# Reading a minibinder interface on a bacterial Roadblock/LAMTOR2 protein

A leucine on one of the target's strands sits at the centre of this site, with small residues just before it in the chain and helices and a long N-terminal loop nearby. The target is a bacterial Roadblock/LAMTOR2 domain-containing protein, and the binder is a helical miniprotein of 93 residues. Every structure and outcome here is a computer prediction, untested in the lab.

Target sequence: MRARAPRSDGSTMIDTKVLEAAVHDLRSILRDGLLATDIWERSAGLSLAGFNQQPVAVALFTRITEELDSSLRDSNFPPLGRYYLLDMAGNHTVVVLNHGTLLQGMLVDNKRANLGILISVAIPRMIETIAHASAR

Starting binder: MSRRSFRRIRELLRRLKEAVKEEVEEKGGENVEEKKEVIDEVFEYLEEAFKKEDKERAKRMIESMLFNLKYKNSPAAKRGVKILEEILKRIEQ

That leucine is target Leu46. The binder's second and third helices surround it, while the first helix touches target Ala44 and Glu66. Substitutions are always in the binder, and each trial is built on and compared with the best design so far.

## Trial 1: positions 20 and 41

Val20 to Ile changes a helix 1 residue resting on target Ala44. Glu41 to Pro, in helix 2, replaces a salt bridge to target Arg7 and hydrogen bonds to the backbone of target Met13 and Ile14.

Predicted affinity falls sharply. Ile20 keeps its contact, but Pro41 only grazes target Thr12. Proline lacks the amide hydrogen a helix needs, so distortion of helix 2 is a plausible cause.

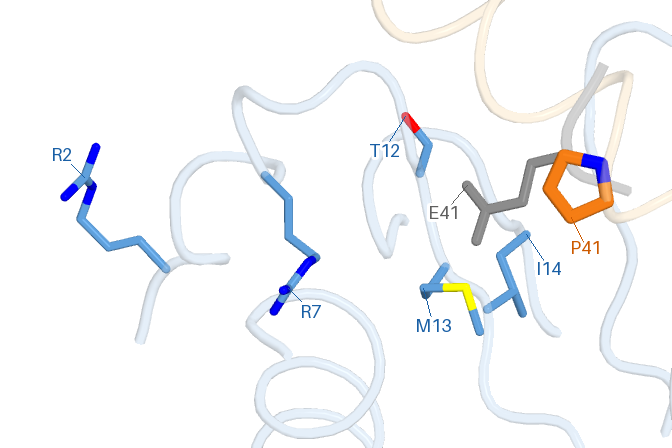
Glu41 to Pro near target Arg7, Thr12, Met13 and Ile14, with the old side chain gray, the new one orange and target residues blue. Dashes in these pictures mark polar contacts in a single prediction; the text goes by what most predictions agree on, which may be fewer bonds.

## Trial 2: positions 41 and 68

Glu41 to Gly removes the same polar network. Asn68 to Leu, in helix 3, replaces hydrogen bonds to the backbone of target Ser43 and Ala44.

Predicted affinity rises, and both substitutions are carried forward. Gly41 hardly touches the target, while Leu68 packs against target Ala44, Ala59 and Thr62. This largely nonpolar patch may suit leucine better than an amide, though the two changes cannot be separated. Glu41's contacts appear dispensable, which supports blaming proline itself in trial 1.

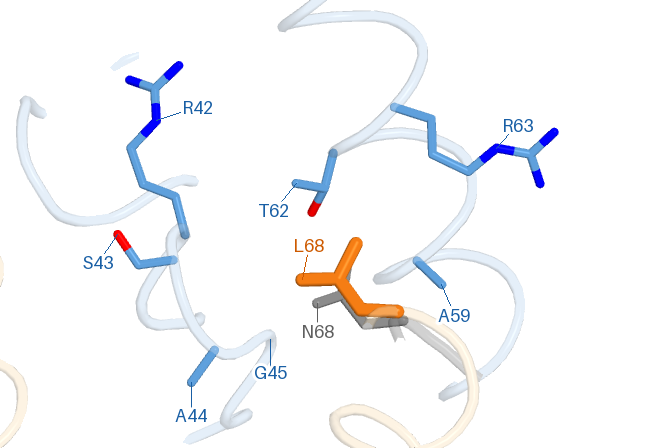
Asn68 to Leu among target Ser43, Ala44, Gly45, Ala59 and Thr62.

## Trial 3: positions 38 and 57

Val38 to Ser alters a helix 2 residue lying against target Thr12, Ile14 and Thr101. Arg57 to Lys alters a helix 3 residue that brushes target Leu48.

The pair lowers predicted affinity. Ser38 hydrogen-bonds to target Glu41 but leaves Thr12 and Ile14, and Lys57 finds no lasting partner. Either loss could contribute.

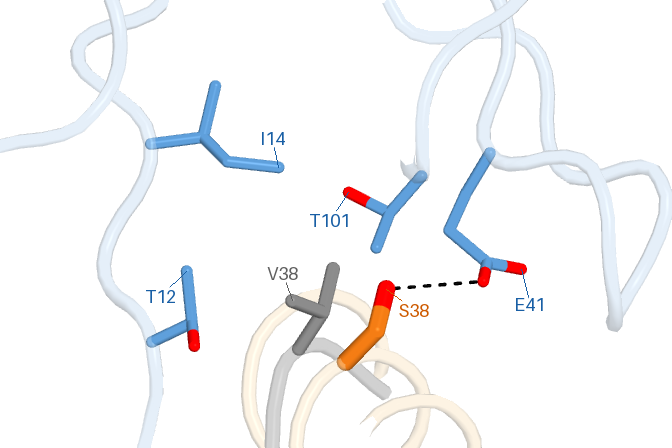
Val38 to Ser beside target Thr12, Ile14, Glu41 and Thr101.

## Trial 4: positions 68 and 71

Leu68 to Glu puts a charge on the patch around target Ala59. Tyr71 to Phe removes the hydroxyl from a helix 3 ring resting on target Arg63.

There is a large fall in predicted affinity. Glu68 forms a salt bridge with target Arg63, and Phe71 packs against Ala59 and Arg63. Partly burying a carboxylate probably costs more than the salt bridge returns.

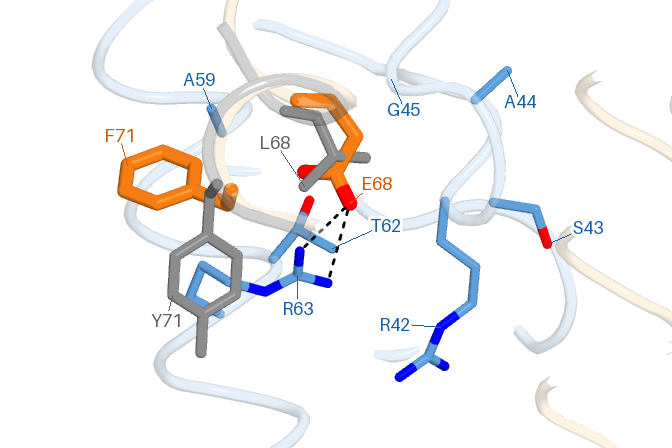
Leu68 to Glu and Tyr71 to Phe near target Ala44, Ala59, Thr62 and Arg63.

## Trial 5: positions 42, 45, 61 and 67

In helix 2, Val42 to Ala trims a contact with target Glu41, Leu46 and Leu48, and Tyr45 to Val removes a ring lying along target Met13, Ile14 and Thr16. In helix 3, Met61 to Gln changes a partner of target Leu46, and Phe67 to Asn a partner of target Pro55 and Val56.

Predicted affinity holds about level, and nothing is kept. The smaller residues retain some packing, while Gln61 stays on target Leu46 and hydrogen-bonds to the Ser47 backbone. These positions seem tolerant, although gains could be masking losses.

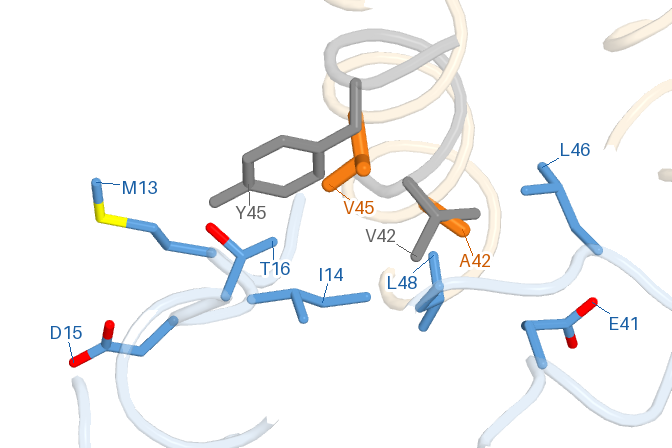
Tyr45 to Val and Val42 to Ala near target Ile14, Thr16, Glu41, Leu46 and Leu48.

## Trial 6: positions 37, 39, 50 and 60

Glu37 to Arg and Ile39 to Val change helix 2 residues that skim target Thr12 and target Glu41 and Ser43, respectively. Phe50 to Val lies off the interface, and Arg60 to Ile removes a hydrogen bond from helix 3 to target Gln53.

The set raises predicted affinity and becomes the best design so far. Arg37 lies against target Gly10 and Ser11, and its backbone hydrogen-bonds to that of Thr12. Ile60 still packs against target Gln53, while Val39 and Val50 add no contacts. A better hold on the N-terminal loop may explain the gain, but no substitution is isolated.

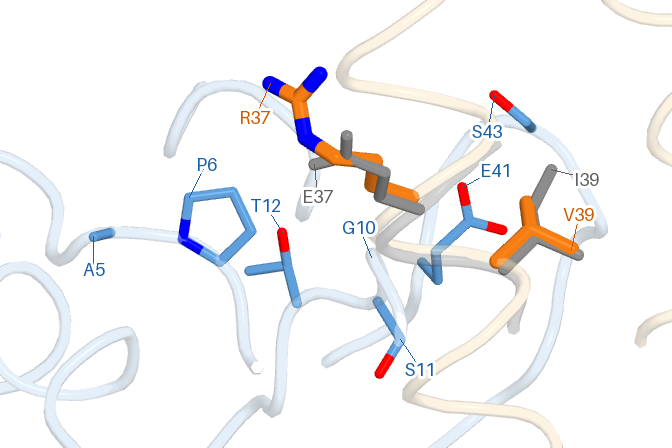
Glu37 to Arg and Ile39 to Val near target Gly10, Ser11, Thr12, Glu41 and Ser43.

## Trial 7: positions 57 and 65

Arg57 to Tyr replaces a hydrogen bond to the backbone of target Leu48. Met65 to Leu changes a helix 3 residue that packs against target Ala44 and Leu46 and bonds, backbone to backbone, with Gly45.

Predicted affinity falls steeply, and the binder cannot be placed reliably. Tyrosine may not reproduce arginine's bond, or branched leucine may fit worse than flexible methionine.

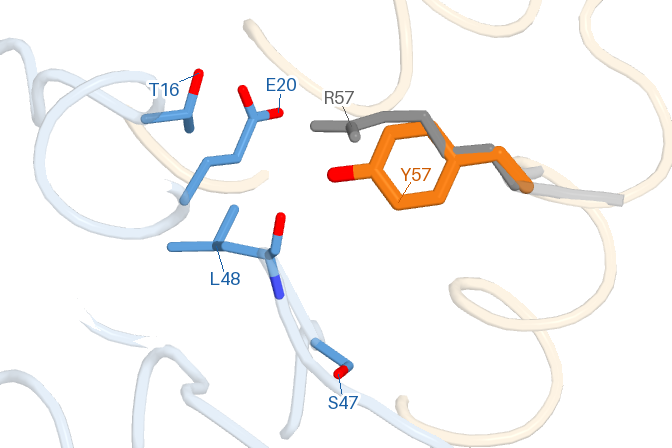
Arg57 to Tyr, overlaid on the earlier design's pose, near target Thr16, Glu20, Ser47 and Leu48.

## Trial 8: positions 40 and 72

Asp40 to Thr changes a helix 2 residue touching target Ser11. Lys72 to Asn removes a salt bridge from helix 3 to target Glu66.

Predicted affinity falls a long way, with no dependable binding geometry. Losing the charge pair is one candidate cause, and both new residues are also poor helix formers.

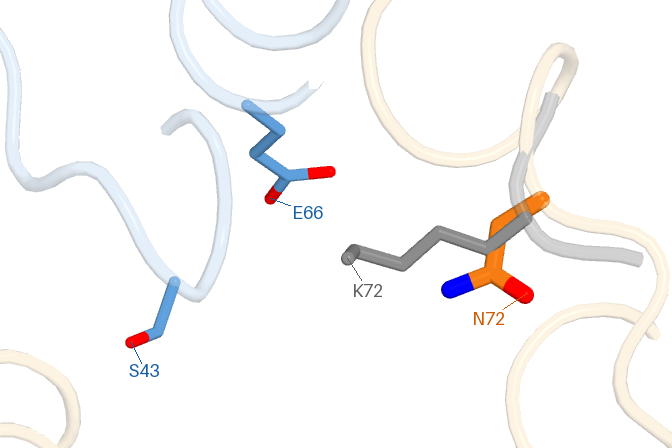
Lys72 to Asn, overlaid on the earlier design's pose, with target Ser43 and Glu66.

## Trial 9: positions 39, 61, 65 and 71

Val39 to His enlarges a residue close to target Ser43. Met61 to Leu and Met65 to Ile replace both methionines on target Leu46, and Tyr71 to Trp enlarges the ring on target Arg63.

The result is a heavy fall in predicted affinity and an uncertain complex. Branching beside the target's strand may spoil the fit, though the added bulk elsewhere could too.

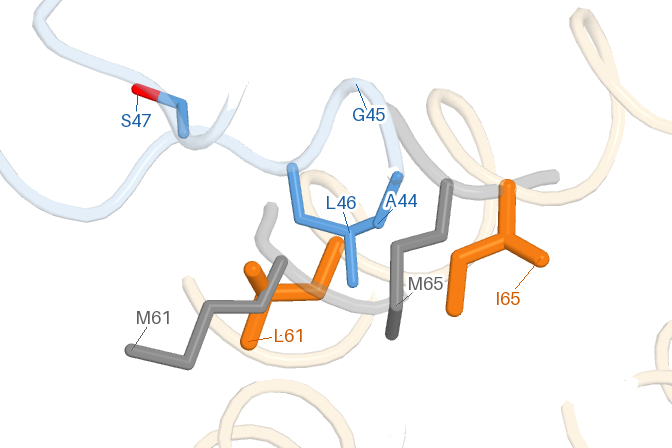
Met65 to Ile and Met61 to Leu beside target Ala44, Gly45, Leu46 and Ser47.

## Trial 10: positions 44 and 65

Glu44 to Asp shortens a helix 2 residue that pairs with target Arg7 and lies near Asp9. Met65 to Val shortens the side chain over target Ala44 and Leu46.

Again predicted affinity falls sharply, and no trustworthy pose emerges. Leucine, isoleucine and valine at 65 have each accompanied this outcome, suggesting that methionine's slender shape matters.

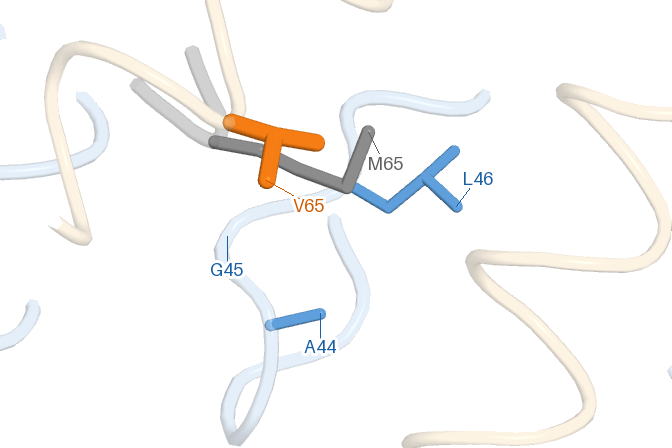
Met65 to Val, overlaid on the earlier design's pose, beside target Ala44, Gly45 and Leu46.

## Trial 11: positions 37, 61, 67 and 71

Arg37 to Ile changes the contact with target Gly10 and Ser11, and Met61 to Leu the one with target Leu46. Phe67 to Thr and Tyr71 to Arg remove rings from target Pro55 and Val56 and from target Arg63, respectively.

This combination greatly lowers predicted affinity and leaves the binder's position unresolved. Leu61 may fit poorly where unbranched glutamine was tolerated, and Arg71 may repel target Arg63.

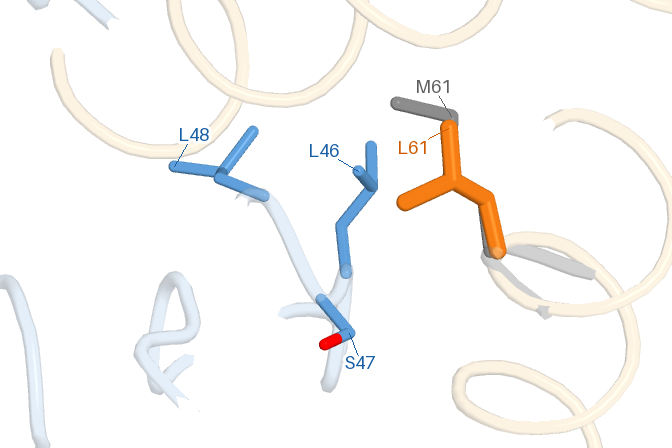
Met61 to Leu, overlaid on the earlier design's pose, near target Leu46, Ser47 and Leu48.

## Trial 12: positions 34 and 43

Glu34 to Pro changes an early helix 2 residue touching target Thr101. Phe43 to Met removes a ring from target Leu46.

Predicted affinity falls markedly, without a credible docked structure. Proline may disturb the helix, or methionine may cover Leu46 less well.

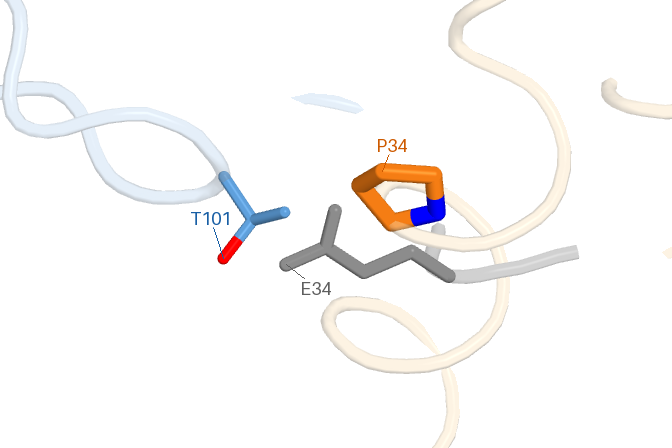
Glu34 to Pro, overlaid on the earlier design's pose, beside target Thr101.

## Trial 13: positions 38 and 48

Val38 to Ser again alters the contact with target Thr12, Ile14 and Thr101. Glu48 to Gln changes a helix 2 residue with no regular target partner.

Predicted affinity barely moves, and neither is kept. Ser38 again hydrogen-bonds to target Glu41, perhaps offsetting lost packing, and Gln48 stays off the interface. This hints that Lys57 was the liability in trial 3, although the surrounding design differs.

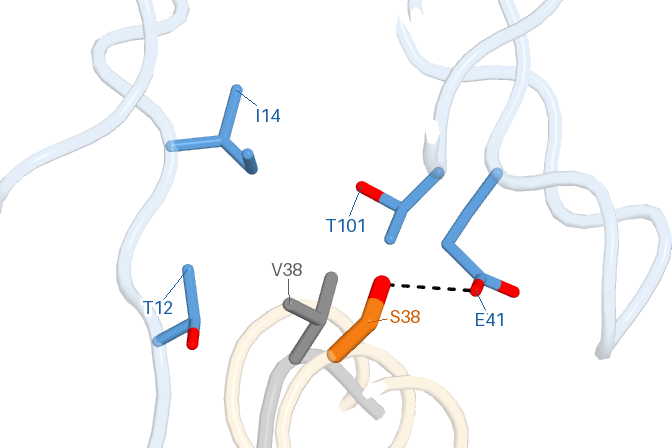
Val38 to Ser with target Thr12, Ile14, Glu41 and Thr101.

## Trial 14: positions 24 and 39

Val24 to Lys, in helix 1, and Val39 to Ile both enlarge residues that only skim target Ser43.

Predicted affinity falls. Both now pack against Ser43, and Lys24 bonds to its backbone, but binder Glu34 leaves target Thr101 and Arg37 leaves target Gly10 and Ser11. Extra bulk here may nudge helix 2 out of place.

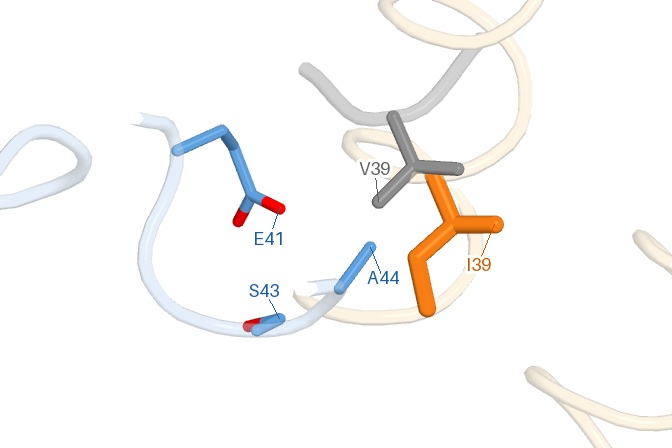
Val39 to Ile near target Glu41, Ser43 and Ala44.

## Trial 15: positions 27, 37, 43 and 72

Lys27 to Arg, in helix 1, and Lys72 to His change both salt bridges to target Glu66. Arg37 to Lys alters the contact with target Gly10 and Ser11, and Phe43 to Tyr adds a hydroxyl near target Leu46.

Together they lower predicted affinity. Arg27 and Tyr43 keep their contacts, but His72 offers only a hydrogen bond and Lys37 retains only its backbone bond. Binder Met65 also loses its bond to target Gly45. These small losses may add up.

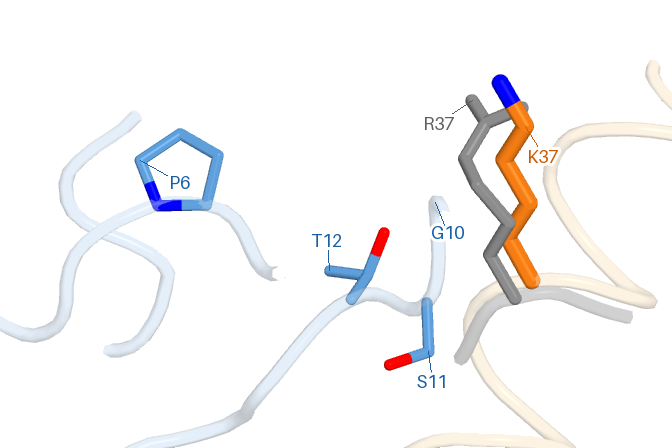
Arg37 to Lys beside target Pro6, Gly10, Ser11 and Thr12.

## Trial 16: positions 37, 44, 68 and 71

Arg37 to Tyr and Glu44 to Asp change residues touching target Gly10 to Thr12 and target Arg7, respectively. Leu68 to Val shrinks the side chain on the patch around target Ala59, and Tyr71 to Gly removes the ring from target Arg63.

Predicted affinity is essentially unchanged, and the set is not kept. Tyr37 makes only glancing contact, Asp44 and Gly71 make no lasting contact, and Val68 holds the patch and adds target Val58. The lost contacts seem optional, which weakens the case for Arg37 in trial 6 and points toward Val65 in trial 10.

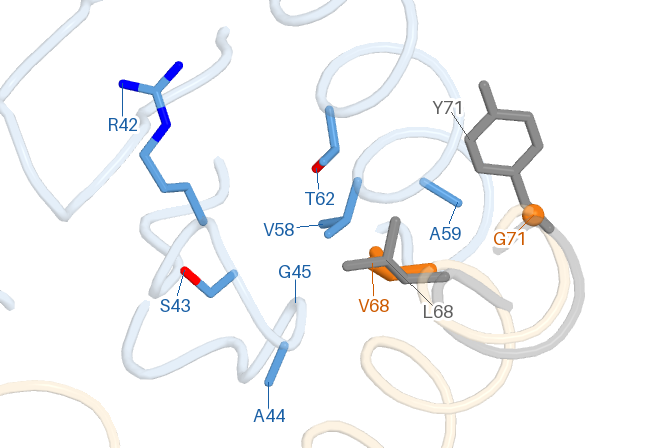
Leu68 to Val and Tyr71 to Gly near target Ala44, Gly45, Val58, Ala59 and Thr62.

## The final design

The best design overall comes from trial 6. It carries Glu37 to Arg, Ile39 to Val, Glu41 to Gly, Phe50 to Val, Arg60 to Ile and Asn68 to Leu. Its predicted affinity exceeds that of the start, and its interface is modelled with confidence.

Final binder: MSRRSFRRIRELLRRLKEAVKEEVEEKGGENVEEKKRVVDGVFEYLEEAVKKEDKERAKIMIESMLFLLKYKNSPAAKRGVKILEEILKRIEQ

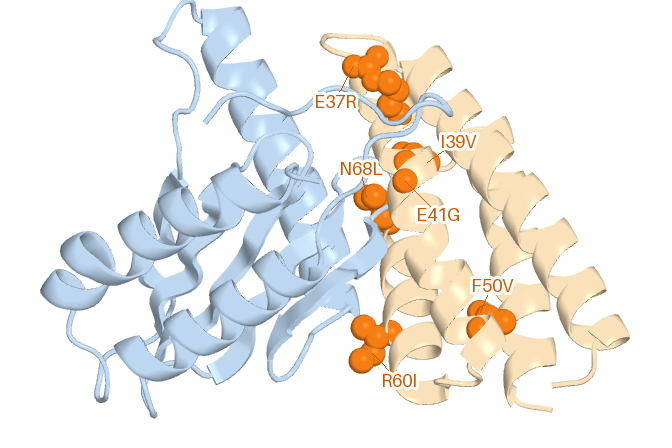
The final complex, with the target pale blue, the binder pale orange and side chains that differ from the start as orange spheres.

## What this target wants

The predictions favor close packing on target Ala44, Gly45 and Leu46. On the binder, that means Met65, Phe43 and an unbranched residue such as methionine or glutamine at 61, with Ser64 and Arg57 hydrogen-bonding to the strand's backbone. Position 68 does best with a nonpolar residue, leucine or valine, facing target Ala59 and Thr62. Lys27 and Lys72 supply positive charge for target Glu66.

Contacts with the target's N-terminal loop look more negotiable, as do the rings at binder positions 45, 67 and 71. The predictions argue against proline in helix 2, a charge at 68, branched residues at 65, loss of the charge at 72 and extra bulk near target Ser43. Every trial combined substitutions, so each of these preferences remains an inference.